Notebook: a minibinder for a carboxypeptidase regulatory-like domain protein

The target is a carboxypeptidase regulatory-like domain-containing protein from Planctomycetales, or possibly one domain of it, and the binder is a small helical protein.

Target sequence: MLAVALLLALGCGENMPVGDRVPTVPVKGQLLVDGEPAAAVKVQCVRNSGPQDGLPGSGAFTDEEGRFAVSTFVSGDGVPTGAYRVTFFWGQYNLMNGRYVGPDKLEGKYSDPDESKITFTVEDQGKPVDLGTIELSTK

Starting binder sequence: QSYDDYKDLRLIVQNSPEEAIKIVKNLPDLDKESAYDMAEILRNILEKNVKDEEKKEKILKAIAEFESQ

The two are predicted to dock like this:
């Protein structure tokens, strides 16, 4: 019944989707590494359904206070419905190849989604998710 | 497209002015033509994605210092 969702264009439910976007739920948190805020850490929310679902990746970079708000389609919109594992990679942006690359200051301890201890599930039109203060260690 | 090719750069610049400034200080590592092209990309990212005027001005100042060499 794909046409039913489109018939709600006069309603406020989806706020006039643009392109191939789907609804999202805000997700935020704060990262400390060895007790201190860590800036420019790449946070990824890896969907259990995998990348073949046709959706953009969901991620963030931490600010100077270690805070992050996850983006998928636009800044701060959060993540689509689904189950997620959270990973962290603390590299730097390389202008020569246009990529955020290693070496990872976390030495790979938190970058494998299969090893992630932080998971969450988002329901359609669910409440915003606050992951709280996440404490990582380089040691 | 080229817009999405810079997603990580855009997100870093939005969230961390200090990290953005470090990136700008690496512009001389590129050849001159590529460095000027990247400076233009950074300006466009700032204009479209950074609303905090204090953060934007800090990064814009670093770019201008590079271009004035």
């Amino acid at each position: 019944m794909l046409a039913v969702a489109l018939l709600l264009a006069l309603g406020c439910g989806e706020n006039m989707p643009v392109g191939d976007r789907v609804p999202t739920v805000p997700v935020k948190g704060q990262l400390l590494v060895d007790g201190e805020p860590a800036a420019a850490v790449k946070v990824q929310c890896v969907r259990n359904s995998g990348p073949q679902d046709g959706l953009p990746g969901s991620g963030a970079f931490t600010d100077e206070e270690g805070r992050f708000a996850v983006s998928t389609f636009v800044s701060g919109d959060g993540v689509p419905t689904g189950a997620y594992r959270v990973t962290f990679f603390w590299g730097q942006y390389n202008l020569m190849n246009g990529r955020y690359v290693g070496p990872d200051k976390l030495e790979g301890k938190y970058s494998d989604p299969d090893e992630s201890k932080i998971t969450f599930t988002v329901e359609d039109q669910g409440k915003p998710v606050d992951l709280g203060t996440i404490e990582l260690s380089t040691k | 497209q080229s817009y999405d090719d810079y997603k990580d750069l855009r997100l870093i610049v939005q969230n961390s002015p200090e990290e953005a400034i470090k990136i700008v200080k690496n512009l001389p590592d590129l050849d001159k033509e590529s460095a000027y092209d990247m400076a233009e990309i950074l300006r466009n990212i700032l204009e479209k994605n950074v609303k905090d005027e204090e953060k934007k001005e800090k990064i814009l100042k670093a770019i201008a210092e590079f271009e004035s060499q």

Every structure and every outcome below is a computer model's view of the interface, not a laboratory result.

The first design carries Q1M, in the loop that leads into the binder's first helix, and it ranks higher than the parent sequence, here the starting design. Q1 makes no steady contact with the target, whereas M1 grazes target Y93 and G98. Elsewhere, the side chain of binder K7 gains a hydrogen bond to the backbone of target T72, while binder D8 stops touching target Y100. A likely reason for the gain is that a greasy side chain suits the neighborhood of an aromatic residue better than a polar one. Q1M is carried forward.

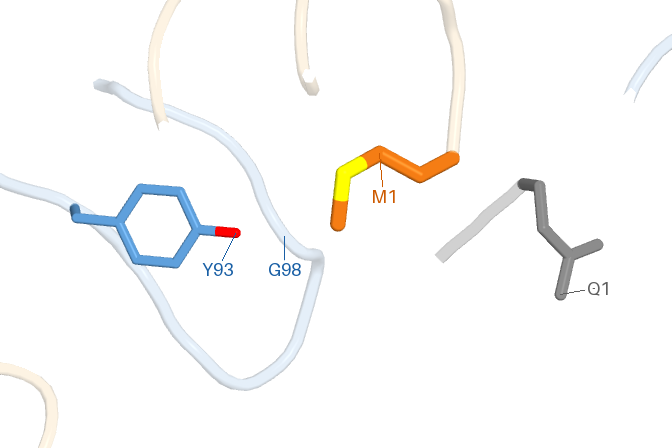
Close-up of Q1M with target residues Y93 and G98; the old side chain is gray, the new one orange and the target's residues blue. These views use one predicted model apiece and draw its polar contacts as dashes; the text follows the consensus of the predictions, so the two can differ.

Next comes R10M, in the first helix, and computed binding goes up again. In the parent sequence, R10 only brushes target S75. M10 turns to a different neighbor and rests against target M16. Here a charged side chain with no partner gives way to a hydrophobic one that meets another hydrophobic side chain, which probably accounts for the improvement. R10M joins Q1M in the parent sequence.

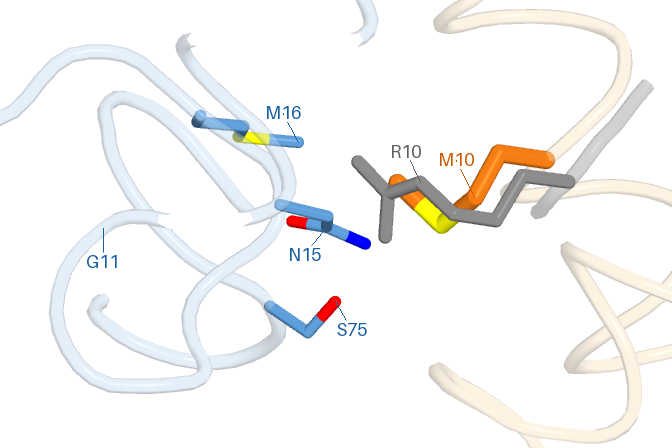
Close-up of R10M with target residues G11, N15, M16 and S75.

The design with D8E + E18A + L27I ranks far lower than the parent sequence. In the first helix, E8 keeps the salt bridge to target K42 and the contact with target F61 that D8 makes. At the start of the second helix, A18 keeps its backbone hydrogen bond to target E64 and removes a negative charge that sat close to that residue. Further along that helix, I27 only grazes target L95, where L27 sits firmly against it. Binder Y3 also leaves target P17, and K7 loses its hydrogen bond to the backbone of target G57. The weakened contact at L95 may contribute, but the three mutations came together and the blame can't be divided. The parent sequence stays.

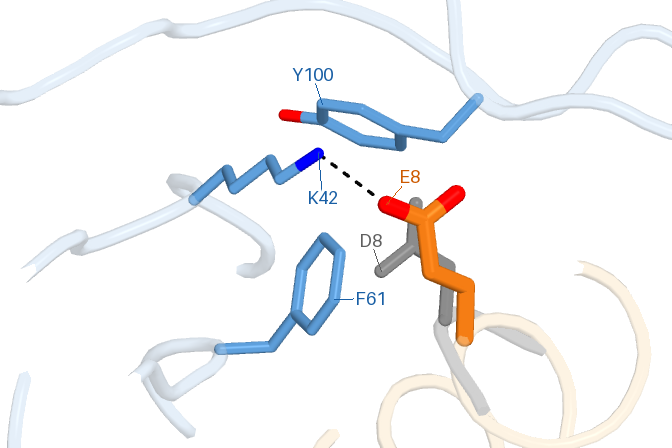
Close-up of D8E with target residues K42, F61 and Y100.

Y3F + D5G + L9K, all in the first helix, are predicted to be very harmful together. In the parent sequence, Y3 rests on target P17, D5 forms a salt bridge with target R99, and L9 lies against target Y93. With all three changed, the model no longer places the binder with confidence, so no new contacts can be read. The set removes a charge that pairs with R99 and puts a charged lysine where a hydrophobic side chain met an aromatic ring; either could hurt, and nothing here separates them. The parent sequence is unchanged.

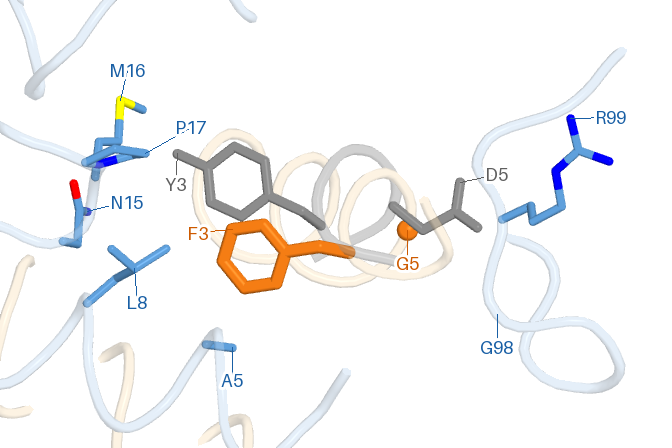
Close-up of Y3F and D5G, with the variant laid onto the earlier design's pose, and target residues A5, L8, N15, M16, P17, G98 and R99.

S16F changes the loop between the first two helices, and computed binding goes down sharply. S16 makes a hydrogen bond to target E64. F16 instead lies against target A39, A40 and D63, and the whole binder shifts. Binder N15 gains a side-chain hydrogen bond to the backbone of target F61, but E18 loses both its backbone hydrogen bond to E64 and its contact with that residue, and Y3 leaves target P17. A large aromatic side chain is probably too bulky for this spot to keep the earlier placement. The parent sequence keeps S16.

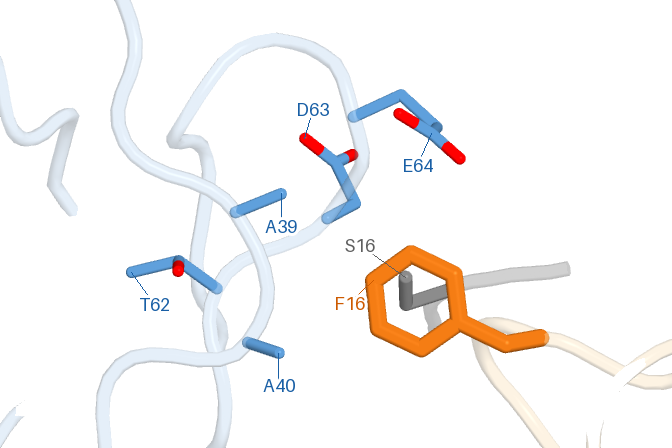
Close-up of S16F with target residues A39, A40, T62, D63 and E64.

I23M, in the second helix, ranks lower than the parent sequence. I23 touches both target Y93 and target L95; M23 holds on to Y93 only. Nearby, binder L27 also loses its contact with L95. Both side chains are hydrophobic, so the loss seems to be one of shape, with the longer, more flexible methionine filling the space beside L95 less well. I23 stays in the parent sequence.

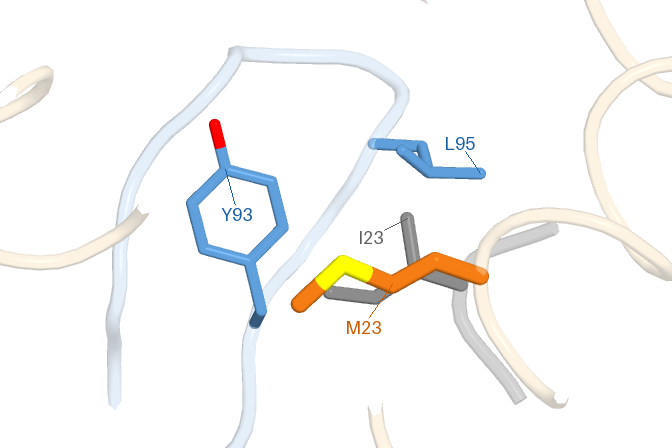
Close-up of I23M with target residues Y93 and L95.

M1V + D8W + Q14P ranks far lower. Before the change, M1 grazes target Y93, D8 pairs with target K42 and touches target F61, and Q14 makes a hydrogen bond to target S75. Afterwards the model gives no trustworthy placement. Proline fits poorly inside a helix, and tryptophan cannot supply the negative charge that K42 meets in the parent sequence. Both are plausible causes, but the design cannot say which matters more. None of the three is kept.

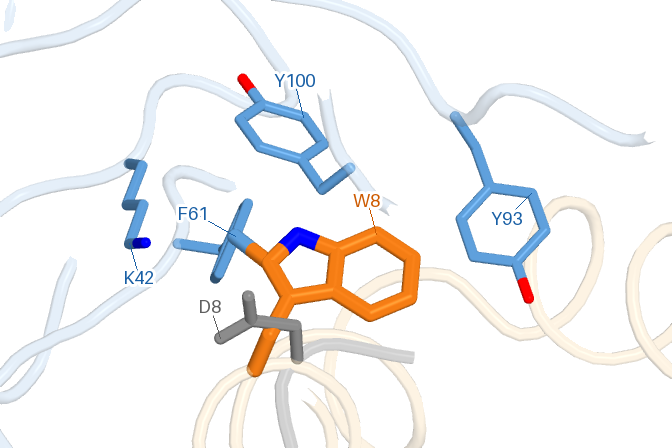
Close-up of D8W with target residues K42, F61, Y93 and Y100.

L27A stands alone in the second helix, and it is predicted to be very harmful. A27 still touches target L95, as L27 does, but the binder moves. K7 loses its hydrogen bonds to the backbones of target G57 and T72, and binder L30 comes away from L95. There are gains too: a backbone hydrogen bond from D5 to target Y93, a side-chain hydrogen bond from N15 to the backbone of target F61, and a contact between binder P28 and target M96. They do not rescue the design. Alanine is much smaller than leucine, and probably leaves too little hydrophobic surface against L95. The parent sequence keeps L27.

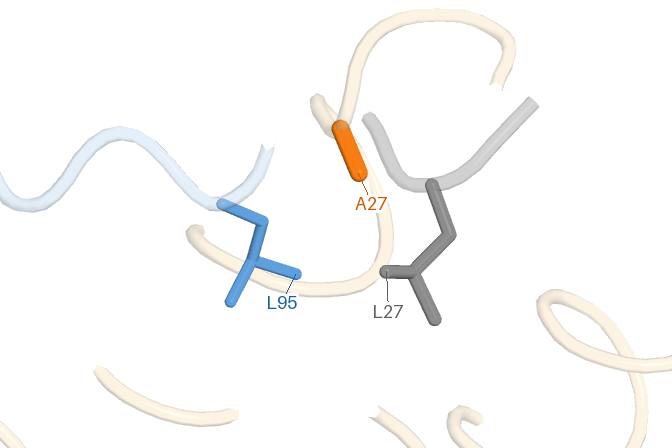
Close-up of L27A with target residue L95.

With K7R + M10Y + I23K, computed binding falls steeply. K7 and M10 both sit near target M16 in the parent sequence, and K7 also bonds to the backbones of target G57 and T72, while I23 lies against target Y93 and L95. The changed design has no reliable placement. The most suspicious member is I23K, since it brings a charge to a hydrophobic contact, though the trio does not prove it. The parent sequence remains as it was.

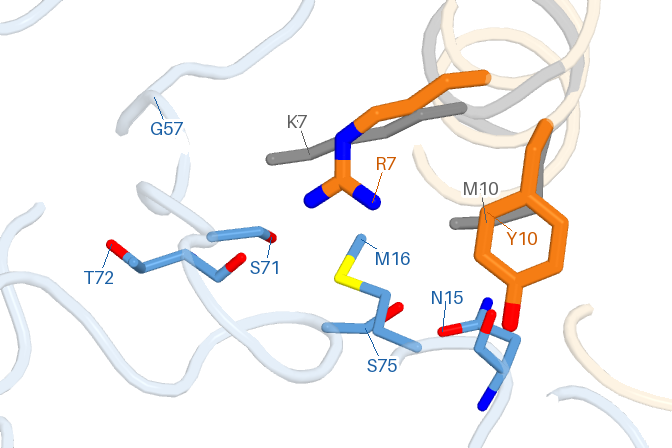
Close-up of K7R and M10Y, with the variant laid onto the earlier design's pose, and target residues N15, M16, G57, S71, T72 and S75.

E18D, at the start of the second helix, is predicted to be harmless: it ranks about level with the parent sequence. D18 keeps the backbone hydrogen bond to target E64 and the contact with it, and it also keeps a negative charge near that negative residue. The two side chains carry the same charge and differ only slightly in length, which fits the lack of change. E18 is retained.

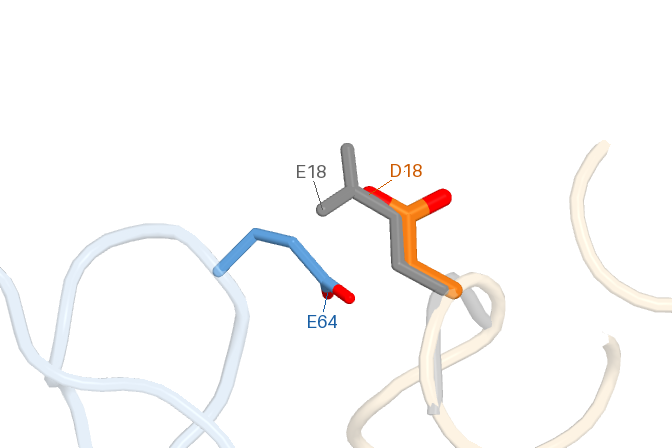
Close-up of E18D with target residue E64.

N49V falls in the third helix, and the design ranks lower. N49 only grazes the target's N15, and V49 reaches nothing steadily. So slight a contact is a weak explanation for the drop, and no other change at the interface accounts for it. N49 stays.

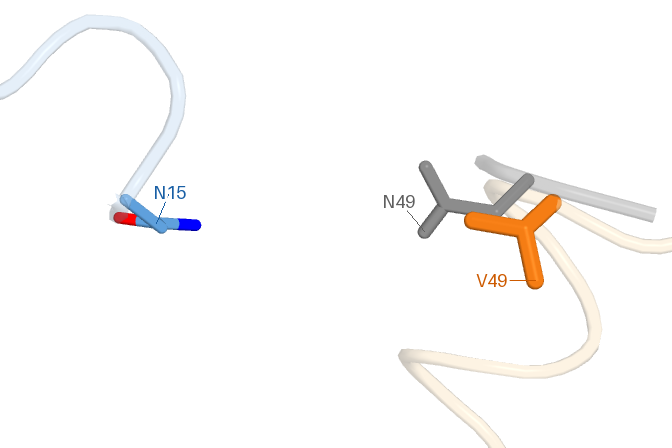
Close-up of N49V with target residue N15.

At the same position, N49H leaves computed binding about where it was. H49 also gives up the faint touch on the target's N15, just as V49 did, so losing that touch does not explain the valine result. Binder Y3 leaves target P17 and I12 leaves target Y93, again with no clear cost. Histidine is polar like asparagine and valine is not, which may be the relevant difference. The parent sequence still has N49.

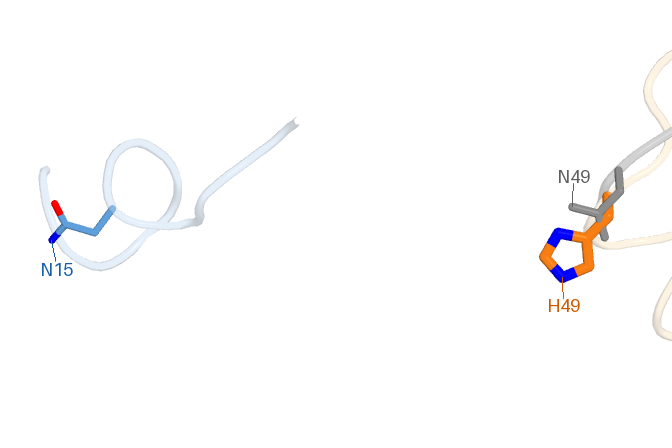
Close-up of N49H with target residue N15.

M1L + K7Y + M10H ranks far below the parent sequence. M1 grazes target Y93, M10 rests on target M16, and K7 touches M16 while bonding to the backbones of target G57 and T72. With the three replaced, the model loses a dependable placement. Tyrosine lacks lysine's long, charged reach, so the K7 bonds may be hard to replace, but the separate effects remain unknown. All three mutations are dropped.

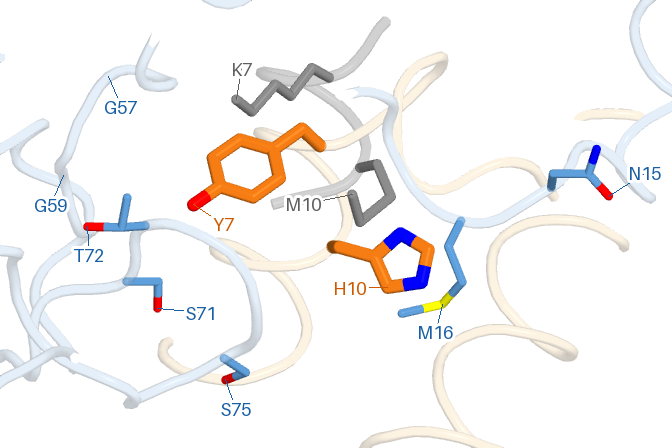
Close-up of K7Y and M10H with target residues N15, M16, G57, G59, S71, T72 and S75.

I12S is a single mutation in the middle of the first helix, and it is predicted to be very harmful. I12 lies among target F61, Y93 and Y100, all aromatic. S12 leaves the model without a convincing placement. A small polar side chain offers little to a cluster of rings, so the loss of hydrophobic contact is the probable cause. I12 remains.

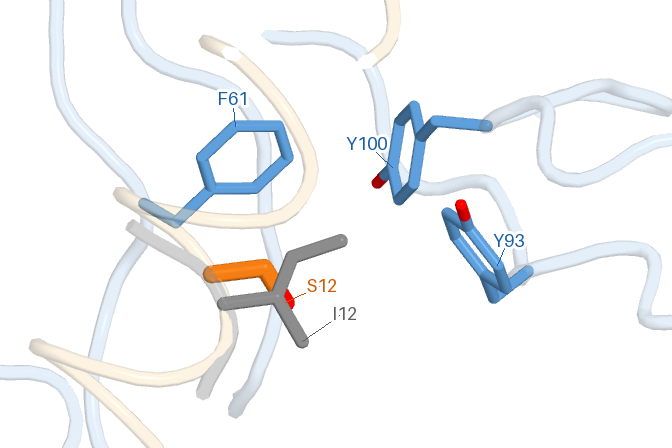
Close-up of I12S with target residues F61, Y93 and Y100.

K7R + L11A + S16R sends computed binding down sharply. In the parent sequence, K7 bonds to the backbones of target G57 and T72, L11 rests on target F61, and S16 bonds to target E64. None of these contacts can be confirmed afterwards, because the placement is no longer reliable. L11A cuts away hydrophobic surface facing F61, and S16R puts a large side chain in a tight loop; either may be at fault. The parent sequence does not change.

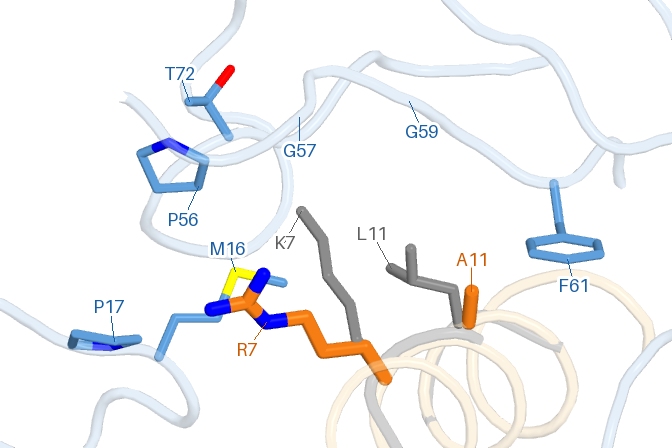
Close-up of K7R and L11A, with the variant laid onto the earlier design's pose, and target residues M16, P17, P56, G57, G59, F61 and T72.

I12L + S16N + N49M ranks higher than the parent sequence. L12 exchanges target Y93 and Y100 for A40 while keeping F61. N16 gives up the bond to target E64, touches A40 and makes a side-chain hydrogen bond to the backbone of target T62. M49 grazes target S75 instead of the target's N15. Binder N15 gains a side-chain hydrogen bond to the backbone of target F61, and L11 reaches target S71. Y3 leaves target P17, and E18 loses its contacts with E64, evidently at an affordable price. The new polar bonds near F61 and T62 may drive the gain, but credit belongs to the set. All three mutations enter the parent sequence.

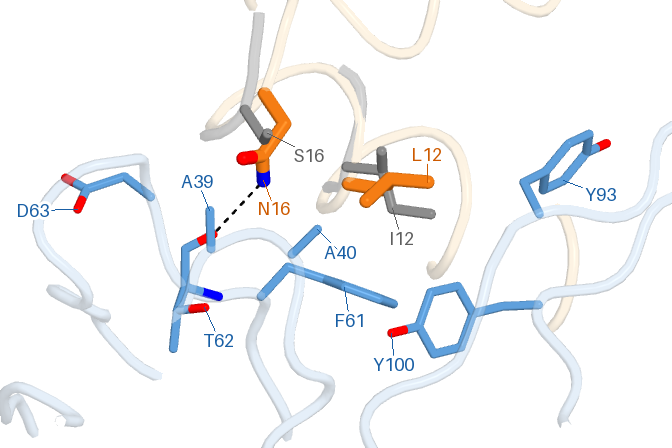
Close-up of I12L and S16N with target residues A39, A40, F61, T62, D63, Y93 and Y100.

K7R, now tested alone, is predicted to be harmless, with a ranking about equal to the parent sequence. R7 still bonds to the backbone of target G57, and takes the backbone of target S71 in place of T72. Binder Y3 also returns to target P17, without visible benefit. Both side chains are long and positively charged, which likely explains why the swap is tolerated. K7 is kept.

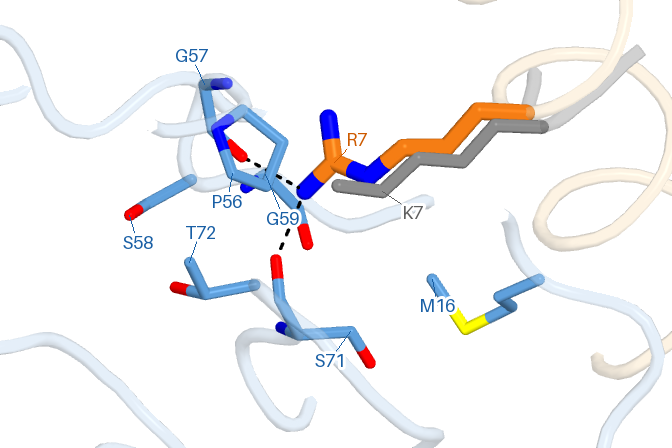
Close-up of K7R with target residues M16, P56, G57, S58, G59, S71 and T72.

L12I puts isoleucine back in the first helix, and the design ranks lower. I12 recovers target Y93 and Y100 and keeps F61, but loses A40. Binder N15 also loses its hydrogen bond to the backbone of F61. Regaining the aromatic contacts does not compensate, and the lost polar bond is one possible reason. With N16 and M49 present, then, leucine is the better choice at this position, and it stays.

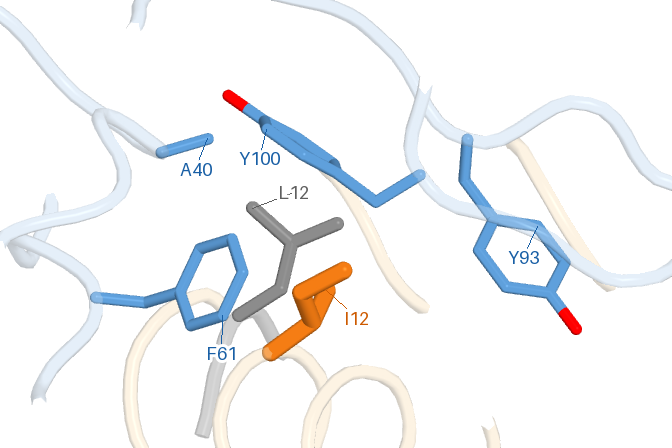
Close-up of L12I with target residues A40, F61, Y93 and Y100.

L9F, also in the first helix, makes computed binding go down. F9 lies against target Y93 just as L9 does, so the direct contact survives. What disappears is, once more, the hydrogen bond from binder N15 to the backbone of target F61. The larger ring may disturb the fit of the helix, though the contacts show this only indirectly. L9 stays in the parent sequence.

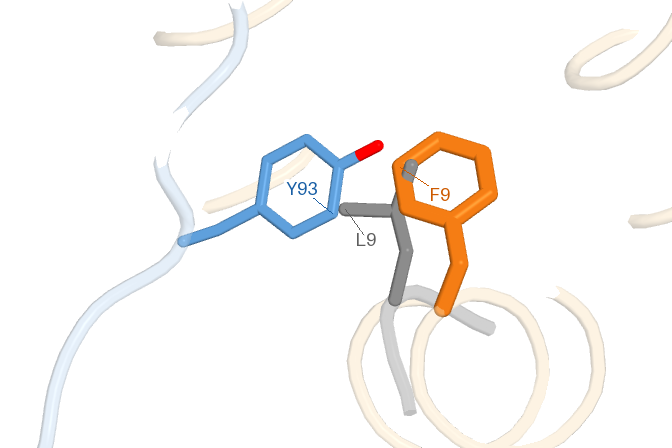
Close-up of L9F with target residue Y93.

The best design overall is therefore the one carrying Q1M + R10M + I12L + S16N + N49M, and it ranks far higher than the starting design.

Final binder sequence: MSYDDYKDLMLLVQNNPEEAIKIVKNLPDLDKESAYDMAEILRNILEKMVKDEEKKEKILKAIAEFESQ

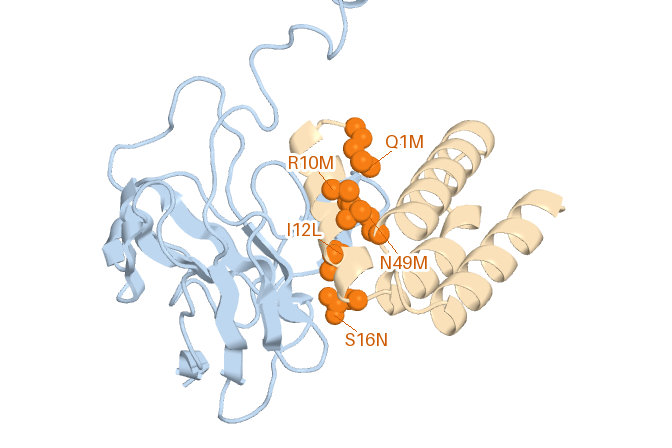
The whole final complex, with the target pale blue, the binder pale orange, and the side chains that differ from the start shown as orange spheres.

Taken together, the predictions favor a binder whose first helix presents a hydrophobic face with polar and charged groups around it. Positions 9, 11 and 12 supply that face against target Y93, F61 and A40. Leucine serves at all three: phenylalanine at 9 and isoleucine at 12 rank lower in the settings tested, and serine at 12 is far worse. The case for leucine at 11 is weaker, because alanine was tried there only alongside other mutations.

In the second helix, isoleucine at 23 and leucine at 27 meet target L95, joined by L30 and M38, which were never varied. Shrinking 27 to alanine is predicted to be very costly, and methionine at 23 costs something too.

Around this core, position 7 wants a long, positively charged side chain that can bond to the target's backbone near G57 and S71 or T72; lysine and arginine do equally well. Acidic residues at 5 and 8 pair with target R99 and K42, but their replacements were tested only in groups, so their importance is likely and not isolated. Position 16, in the tight loop, favors a small or medium polar residue: serine works, asparagine belongs to a successful set, and phenylalanine is strongly disfavored.

At the edges, methionine helps at positions 1 and 10, whereas position 18 tolerates either acid. Position 49 is harder to read, since valine ranks lower, histidine changes little, and methionine was tried only in the successful set. The main things to avoid are polar or undersized side chains in the hydrophobic core and bulky ones in the loop. Proline within the first helix and charges at 9 or 23 are also best avoided on general chemical grounds, though they appeared only in mixed failures.